Minibinder variants against a bacterial ATP-dependent zinc protease

The target is a bacterial ATP-dependent zinc protease, with the sequence: MTDRKRRRRIIGWREWVALPDLGIRQIKAKVDTGARSSAIHASELERFEVDGKPWIRFQVFPQQTHDDAGTTASAPILDERLVRSSSGRASLRIVIATTVVINRRSHRIEVTLANRRLMGFRMLLGREAIRGRYLVDSSQSFLTHLNLTDSGTESEPGGSAKNLPDQQSH

The starting binder is: MKKLSEASKRAIVAMHKGQKKAAEKLLNGESKESAEAEVEAMINEILKNAPPEEKERFLKLRKKYVDIMYEYFGPDQ

Predicted structure:
Amino acid sequence: MTDRKRRRRIIGWREWVALPDLGIRQIKAKVDTGARSSAIHASELERFEVDGKPWIRFQVFPQQTHDDAGTTASAPILDERLVRSSSGRASLRIVIATTVVINRRSHRIEVTLANRRLMGFRMLLGREAIRGRYLVDSSQSFLTHLNLTDSGTESEPGGSAKNLPDQQSH
Amino acid sequence: MKKLSEASKRAIVAMHKGQKKAAEKLLNGESKESAEAEVEAMINEILKNAPPEEKERFLKLRKKYVDIMYEYFGPDQ
């Protein structure tokens, strides 16, 4: 169901999402209404051209484990944009357009490629990805699990790791 | 990787276009077979001058991707 004027669906402050254009079936994303643009951690950025069009090749790490060797993704470069970090420093970031799937619904978002290697979330969903589509319940997590891996268990995403204590929120 | 060969660039484009096309078809409710057929045709054309073993590797990866996306977006029967 495409819901432009329907009741907005509720998502938690963090969710599992898919980025099918990038070959990412599942990645943990934090909703960050303090940021306009979405961001994804990427490394080994390599620009190239095909038929005069700019492309970017990069590594993404959807499994937030120390063993995640990463997955290669690619996309046309949409833009380069100045983006401020929480420290106030602006940097020029490559922007791609891609499809996000949240709660079995898809839409196009713009995502900046950023260094988030040390962050607890390798993907952020900014206001542009959320507004007009979702309301965020800051008391909930993973309300809209994609169900790609748990058709038989009905578990939360990362089910055995349902550890969401605040000990890692520094 | 220091410098991408032209063959590698075409392979990367094929991977991206194949993933995007497959996702679009499945999100629009088309069959798994329809998505597979179009992705295969696209990869065959983009990689027509590639070594056969390289083409086979990408076709296998693309088929696996379509299977996964169908599991996610296909009918819940």

All structures, and all verdicts on whether a change helps, harms or preserves binding, are computed rather than measured.

In the first design, L27K, Y65R and F73L are predicted to render the binder far stickier toward the target. Tyr65 lay against target Pro20, whereas Arg65 reaches target Asp21 and hydrogen-bonds to its backbone. Lys27 adds a hydrogen bond to target Ser106, and Leu73 touches both that serine and target Val101, the partner of Phe73. The new polar contacts may explain the gain, though no mutation is tested alone. This design becomes the template, the best so far and the base for further mutations.

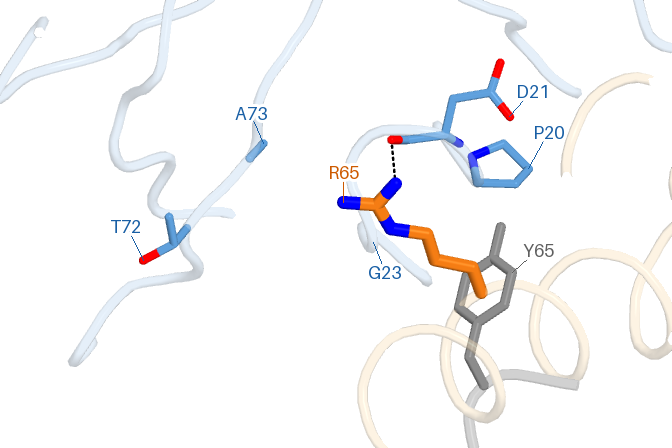
Y65R near target Pro20 and Asp21, with the old side chain gray, the new one orange and target residues blue. These views use one predicted model apiece and draw its polar contacts as dashes; the text counts only contacts that most of the models share.

For K2H, L4Y and K9V, the predicted binding outlook is strongly negative. Tyr4 keeps the contacts of Leu4 with target Phe48 and Arg57, but Val9 falls short of Phe48, which Lys9 reached, and His2 makes no lasting contact. Binder Lys27 also loses its hydrogen bond. Poorer coverage of Phe48 may contribute.

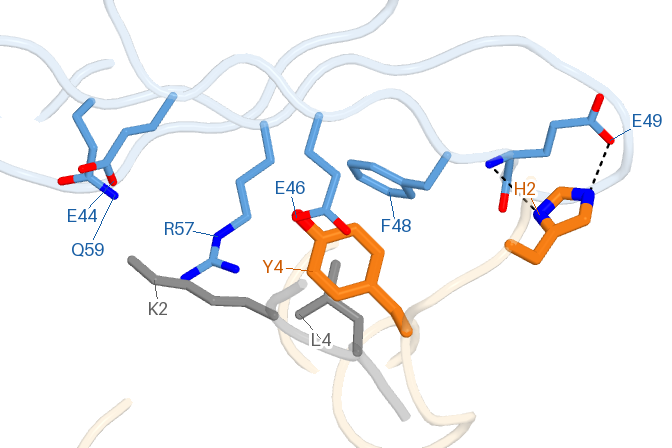
L4Y and K2H near target Glu46, Phe48 and Arg57.

After L73Q and G74A, the binder is expected to roughly match the template in affinity. Gln73 gives up target Val101 and hydrogen-bonds to target Ser106, while binder Lys27 loses its own bond to that serine. Ala74 only grazes target Arg104. The exchanges may cancel, and the template stays.

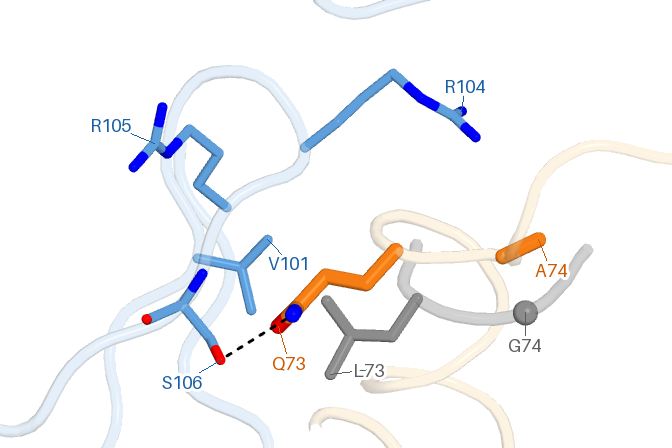
L73Q and G74A near target Val101, Arg104 and Ser106.

Together, L4V and R65A make the modelled binder far less sticky. Val4 retains target Arg57 but leaves Phe48, and Ala65 merely brushes target Pro20, without the arginine's hold on Asp21. Either shortened side chain could be responsible.

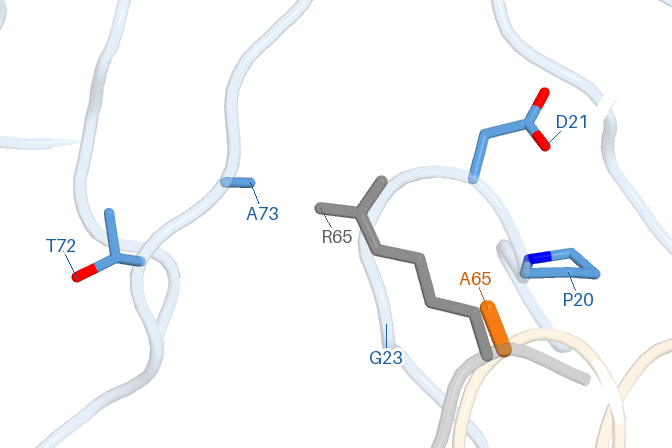
R65A near target Pro20 and Asp21.

With K9I, I12Y and I68L, the computed outlook is much worse. In the template, Lys9 and Ile12 cover target Phe48, Val50 and Trp55, while Ile68 rests on target Pro20, Gly23 and Arg25. The variant cannot be placed reliably on the target, so no new contacts explain the loss.

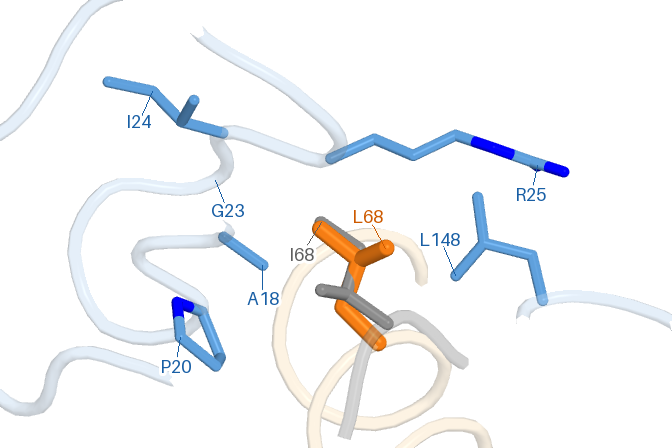
I68L with target Pro20, Gly23, Ile24 and Arg25.

After E71W and D76Y, predicted affinity falls below the template's. Glu71 and Asp76 formed salt bridges with target Arg25 and Arg104, respectively. Trp71 instead meets target Asn147 and Leu148, Tyr76 still leans on Arg104, and the binder shifts. Aromatic packing seems a poor substitute for charge pairing here.

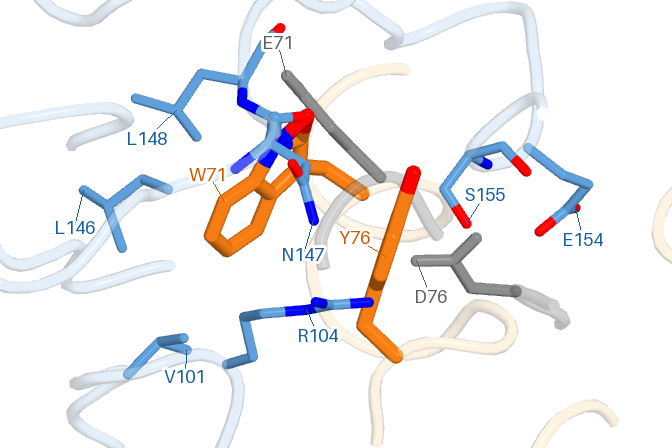
E71W and D76Y near target Arg104, Asn147 and Leu148.

On its own, L4V is predicted to leave the binder less sticky. Val4 touches both target Phe48 and Arg57 this time, perhaps less snugly than leucine, and binder Lys27 loses its hydrogen bond. The drop is smaller than with L4V and R65A together, which suggests that Arg65 matters too.

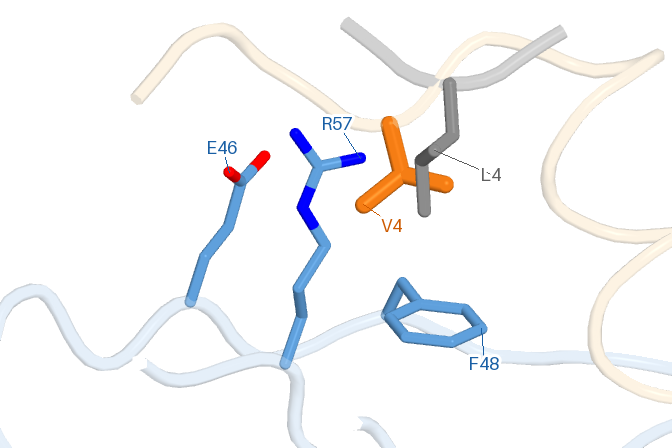
L4V near target Glu46, Phe48 and Arg57.

For L73F and Q77A, the computed binding outlook is positive. Phe73, the starting residue, touches target Val101 and Ser106 just as leucine did, and Ala77 skims target Arg104 where glutamine had no stable contact. The larger ring may fill the site better, but its effect is not separated from the alanine's. Both mutations enter the template.

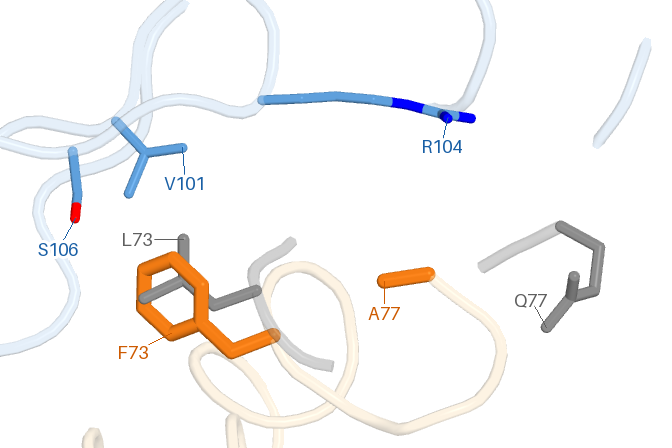
L73F and Q77A near target Val101, Arg104 and Ser106.

After V13L and K27A, a large loss of affinity is expected. Leu13 meets the same target residues as valine, Val50 and Trp55, and Ala27 gives up what is now only a faint touch on target Ser106. These contacts do not explain so large a drop, although leucine may crowd its site.

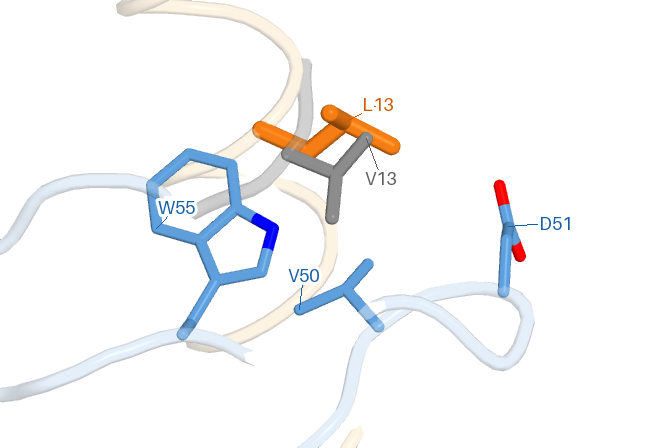
V13L near target Val50 and Trp55.

H16M makes the binder less sticky in the prediction. His16, on the first helix, lies against target Trp55 and Pro76, while Met16 keeps only Trp55. A flat ring probably spans these two cyclic side chains better than a flexible chain does.

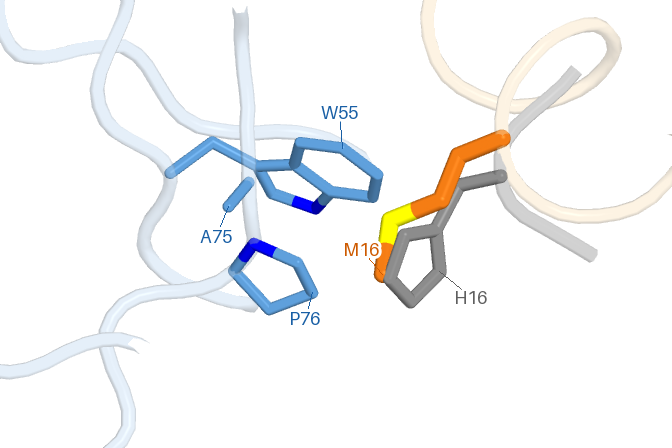
H16M near target Trp55 and Pro76.

With K3Y and I12V, the predicted outlook is negative. Binder position 3 has no consistent partner either way. Ile12 reached target Phe48, Trp55 and Ser74, but Val12 holds only Trp55 and the binder moves, so the missing methyl group is the likelier cause.

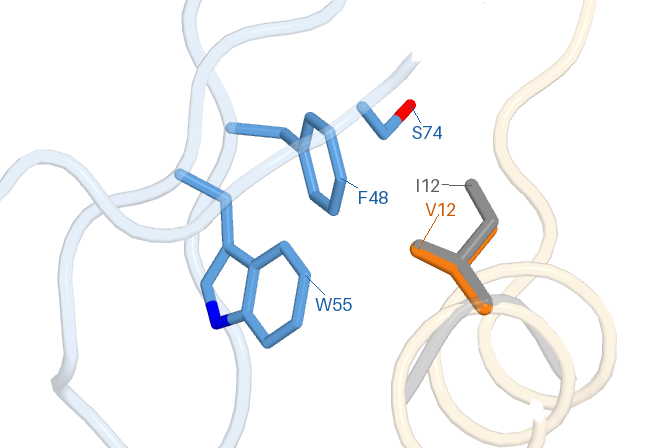
I12V near target Phe48, Trp55 and Ser74.

After L61K and I68E, computed affinity drops steeply. Binder position 61 remains marginal, near target Thr72. Ile68 covered target Pro20, Gly23, Ile24 and Arg25, of which Glu68 keeps only the arginine. Despite that nearby positive charge, the patch appears to prefer a nonpolar group. Binder Lys20 also comes close to the like-charged target Arg108.

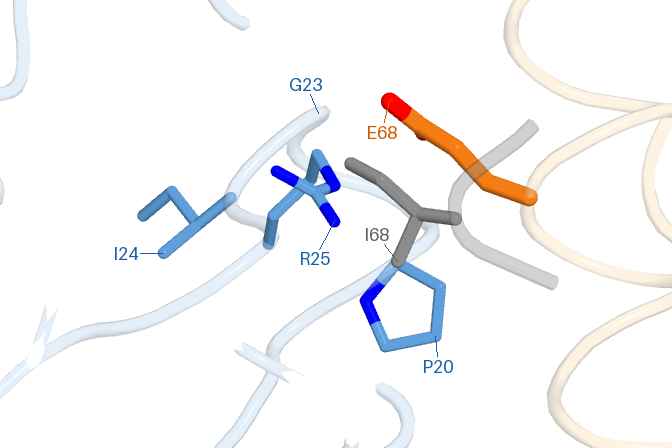
I68E near target Pro20, Gly23, Ile24 and Arg25.

R62Y is predicted to render the binder stickier. Neither arginine nor tyrosine makes a sustained target contact from this third-helix position, so the contacts offer no explanation. An indirect effect on the binder's shape or charge is possible. Tyr62 joins the template.

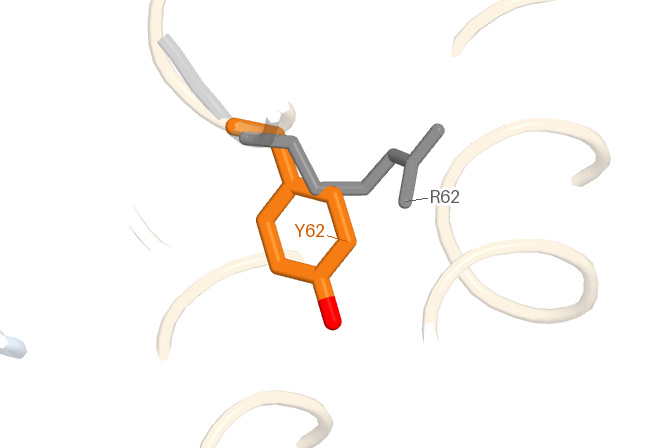
R62Y, with no target residue near enough to draw.

For R10L and I68N, the modelled binding outlook is sharply negative. Leu10 gains only a glancing contact with target Val50. Asn68 hydrogen-bonds to target Arg25 but abandons Pro20, Gly23 and Ile24, and the bond apparently cannot repay the lost packing.

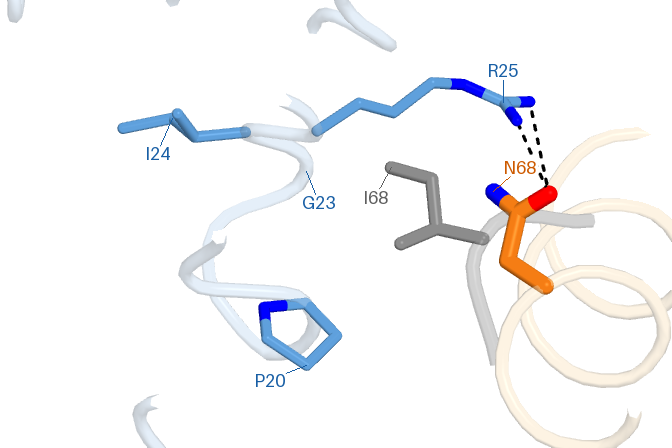
I68N near target Pro20, Gly23, Ile24 and Arg25.

After L4D and I68K, the binder is expected to lose much affinity. Asp4 forms a salt bridge with target Arg57, but leaves Phe48 and sits near the target's acidic Glu46. Lys68 replaces the isoleucine's packing with a positive charge beside target Arg25. The binder shifts, and its Met1 and Lys2 lose their hold. Repulsion and lost nonpolar contact plausibly both contribute.

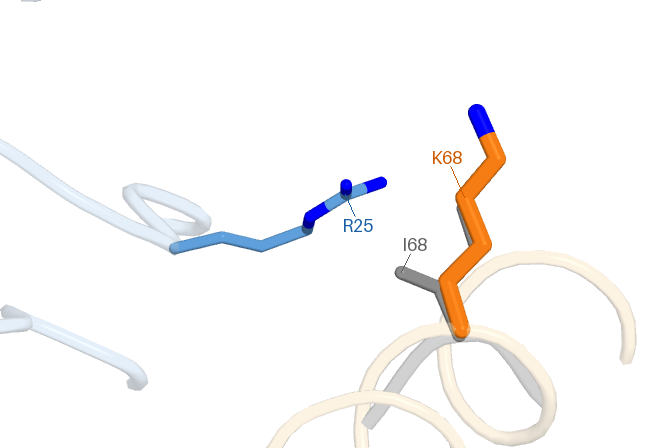
I68K beside target Arg25, with the old binder overlaid on the new pose.

M1V leaves the modelled binder about as sticky as before. Val1 lacks the contacts of Met1 with target Glu44 and Arg57, and binder Lys2 loses its backbone hydrogen bond to that arginine. These terminal contacts seem dispensable, and the template is unchanged.

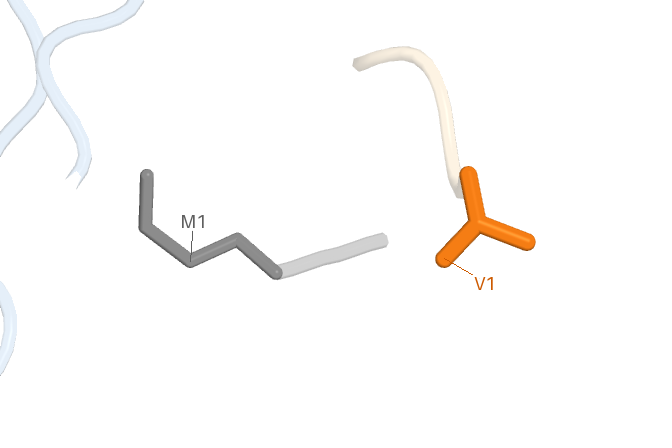
M1V, with the old binder overlaid on the new pose and no target residue near enough to draw.

With R10M, I68L and Y72W, the predicted outlook is far poorer. Met10 stays off the target, and Leu68 keeps the isoleucine's partners. Trp72 still touches target Ala18 and Val101, but loses the tyrosine's contact with target Leu146 and its hydrogen bond to the Arg25 backbone. That loss is a plausible cause, though leucine's different branching may also matter.

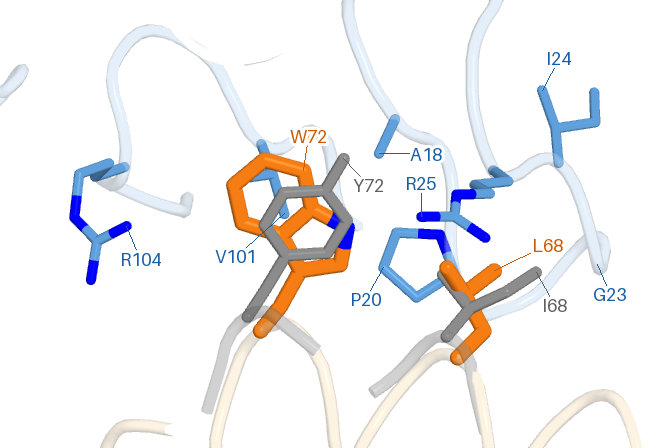
Y72W and I68L near target Ala18, Pro20, Arg25 and Val101.

The best design overall is the template carrying L27K, R62Y, Y65R and Q77A, predicted to bind far better than the start and with a confidently modelled interface: MKKLSEASKRAIVAMHKGQKKAAEKLKNGESKESAEAEVEAMINEILKNAPPEEKERFLKLYKKRVDIMYEYFGPDA

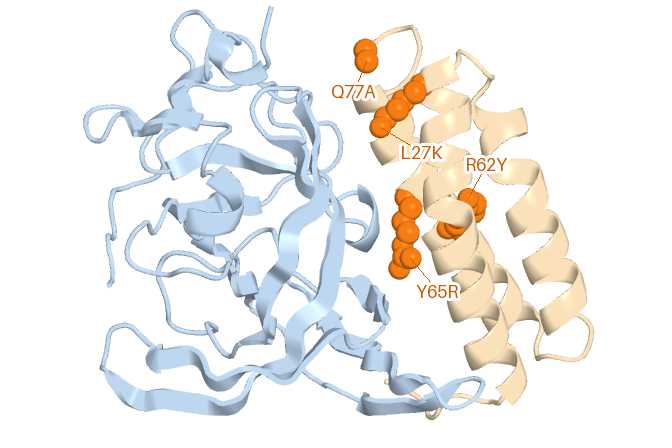
The final complex, with the target pale blue, the binder pale orange and side chains that differ from the start as orange spheres.

The predictions favor a binder that covers two largely nonpolar patches. Around target Phe48, Val50, Trp55 and Pro76, they prefer Leu4, the long chain of Lys9, the branched Ile12 and Val13, and the ring of His16. Single mutations support Leu4 and His16, while the rest are inferred from combinations. Around target Pro20, Ile24 and Val101, they prefer an aliphatic Ile68, a hydrogen-bonding aromatic Tyr72 and probably Phe73. Every design replacing Ile68 fares far worse, though each also carries other mutations.

At the edges, the predictions favor binder Arg65 against target Asp21, acidic residues at binder positions 71 and 76 for the target's arginines, and possibly Lys27. Binder Tyr62 is preferred even without direct contact. They argue against shortening the packing side chains, putting polar or charged groups at position 68, placing like charges beside target Arg25 or Glu46, and trading salt bridges for aromatic bulk.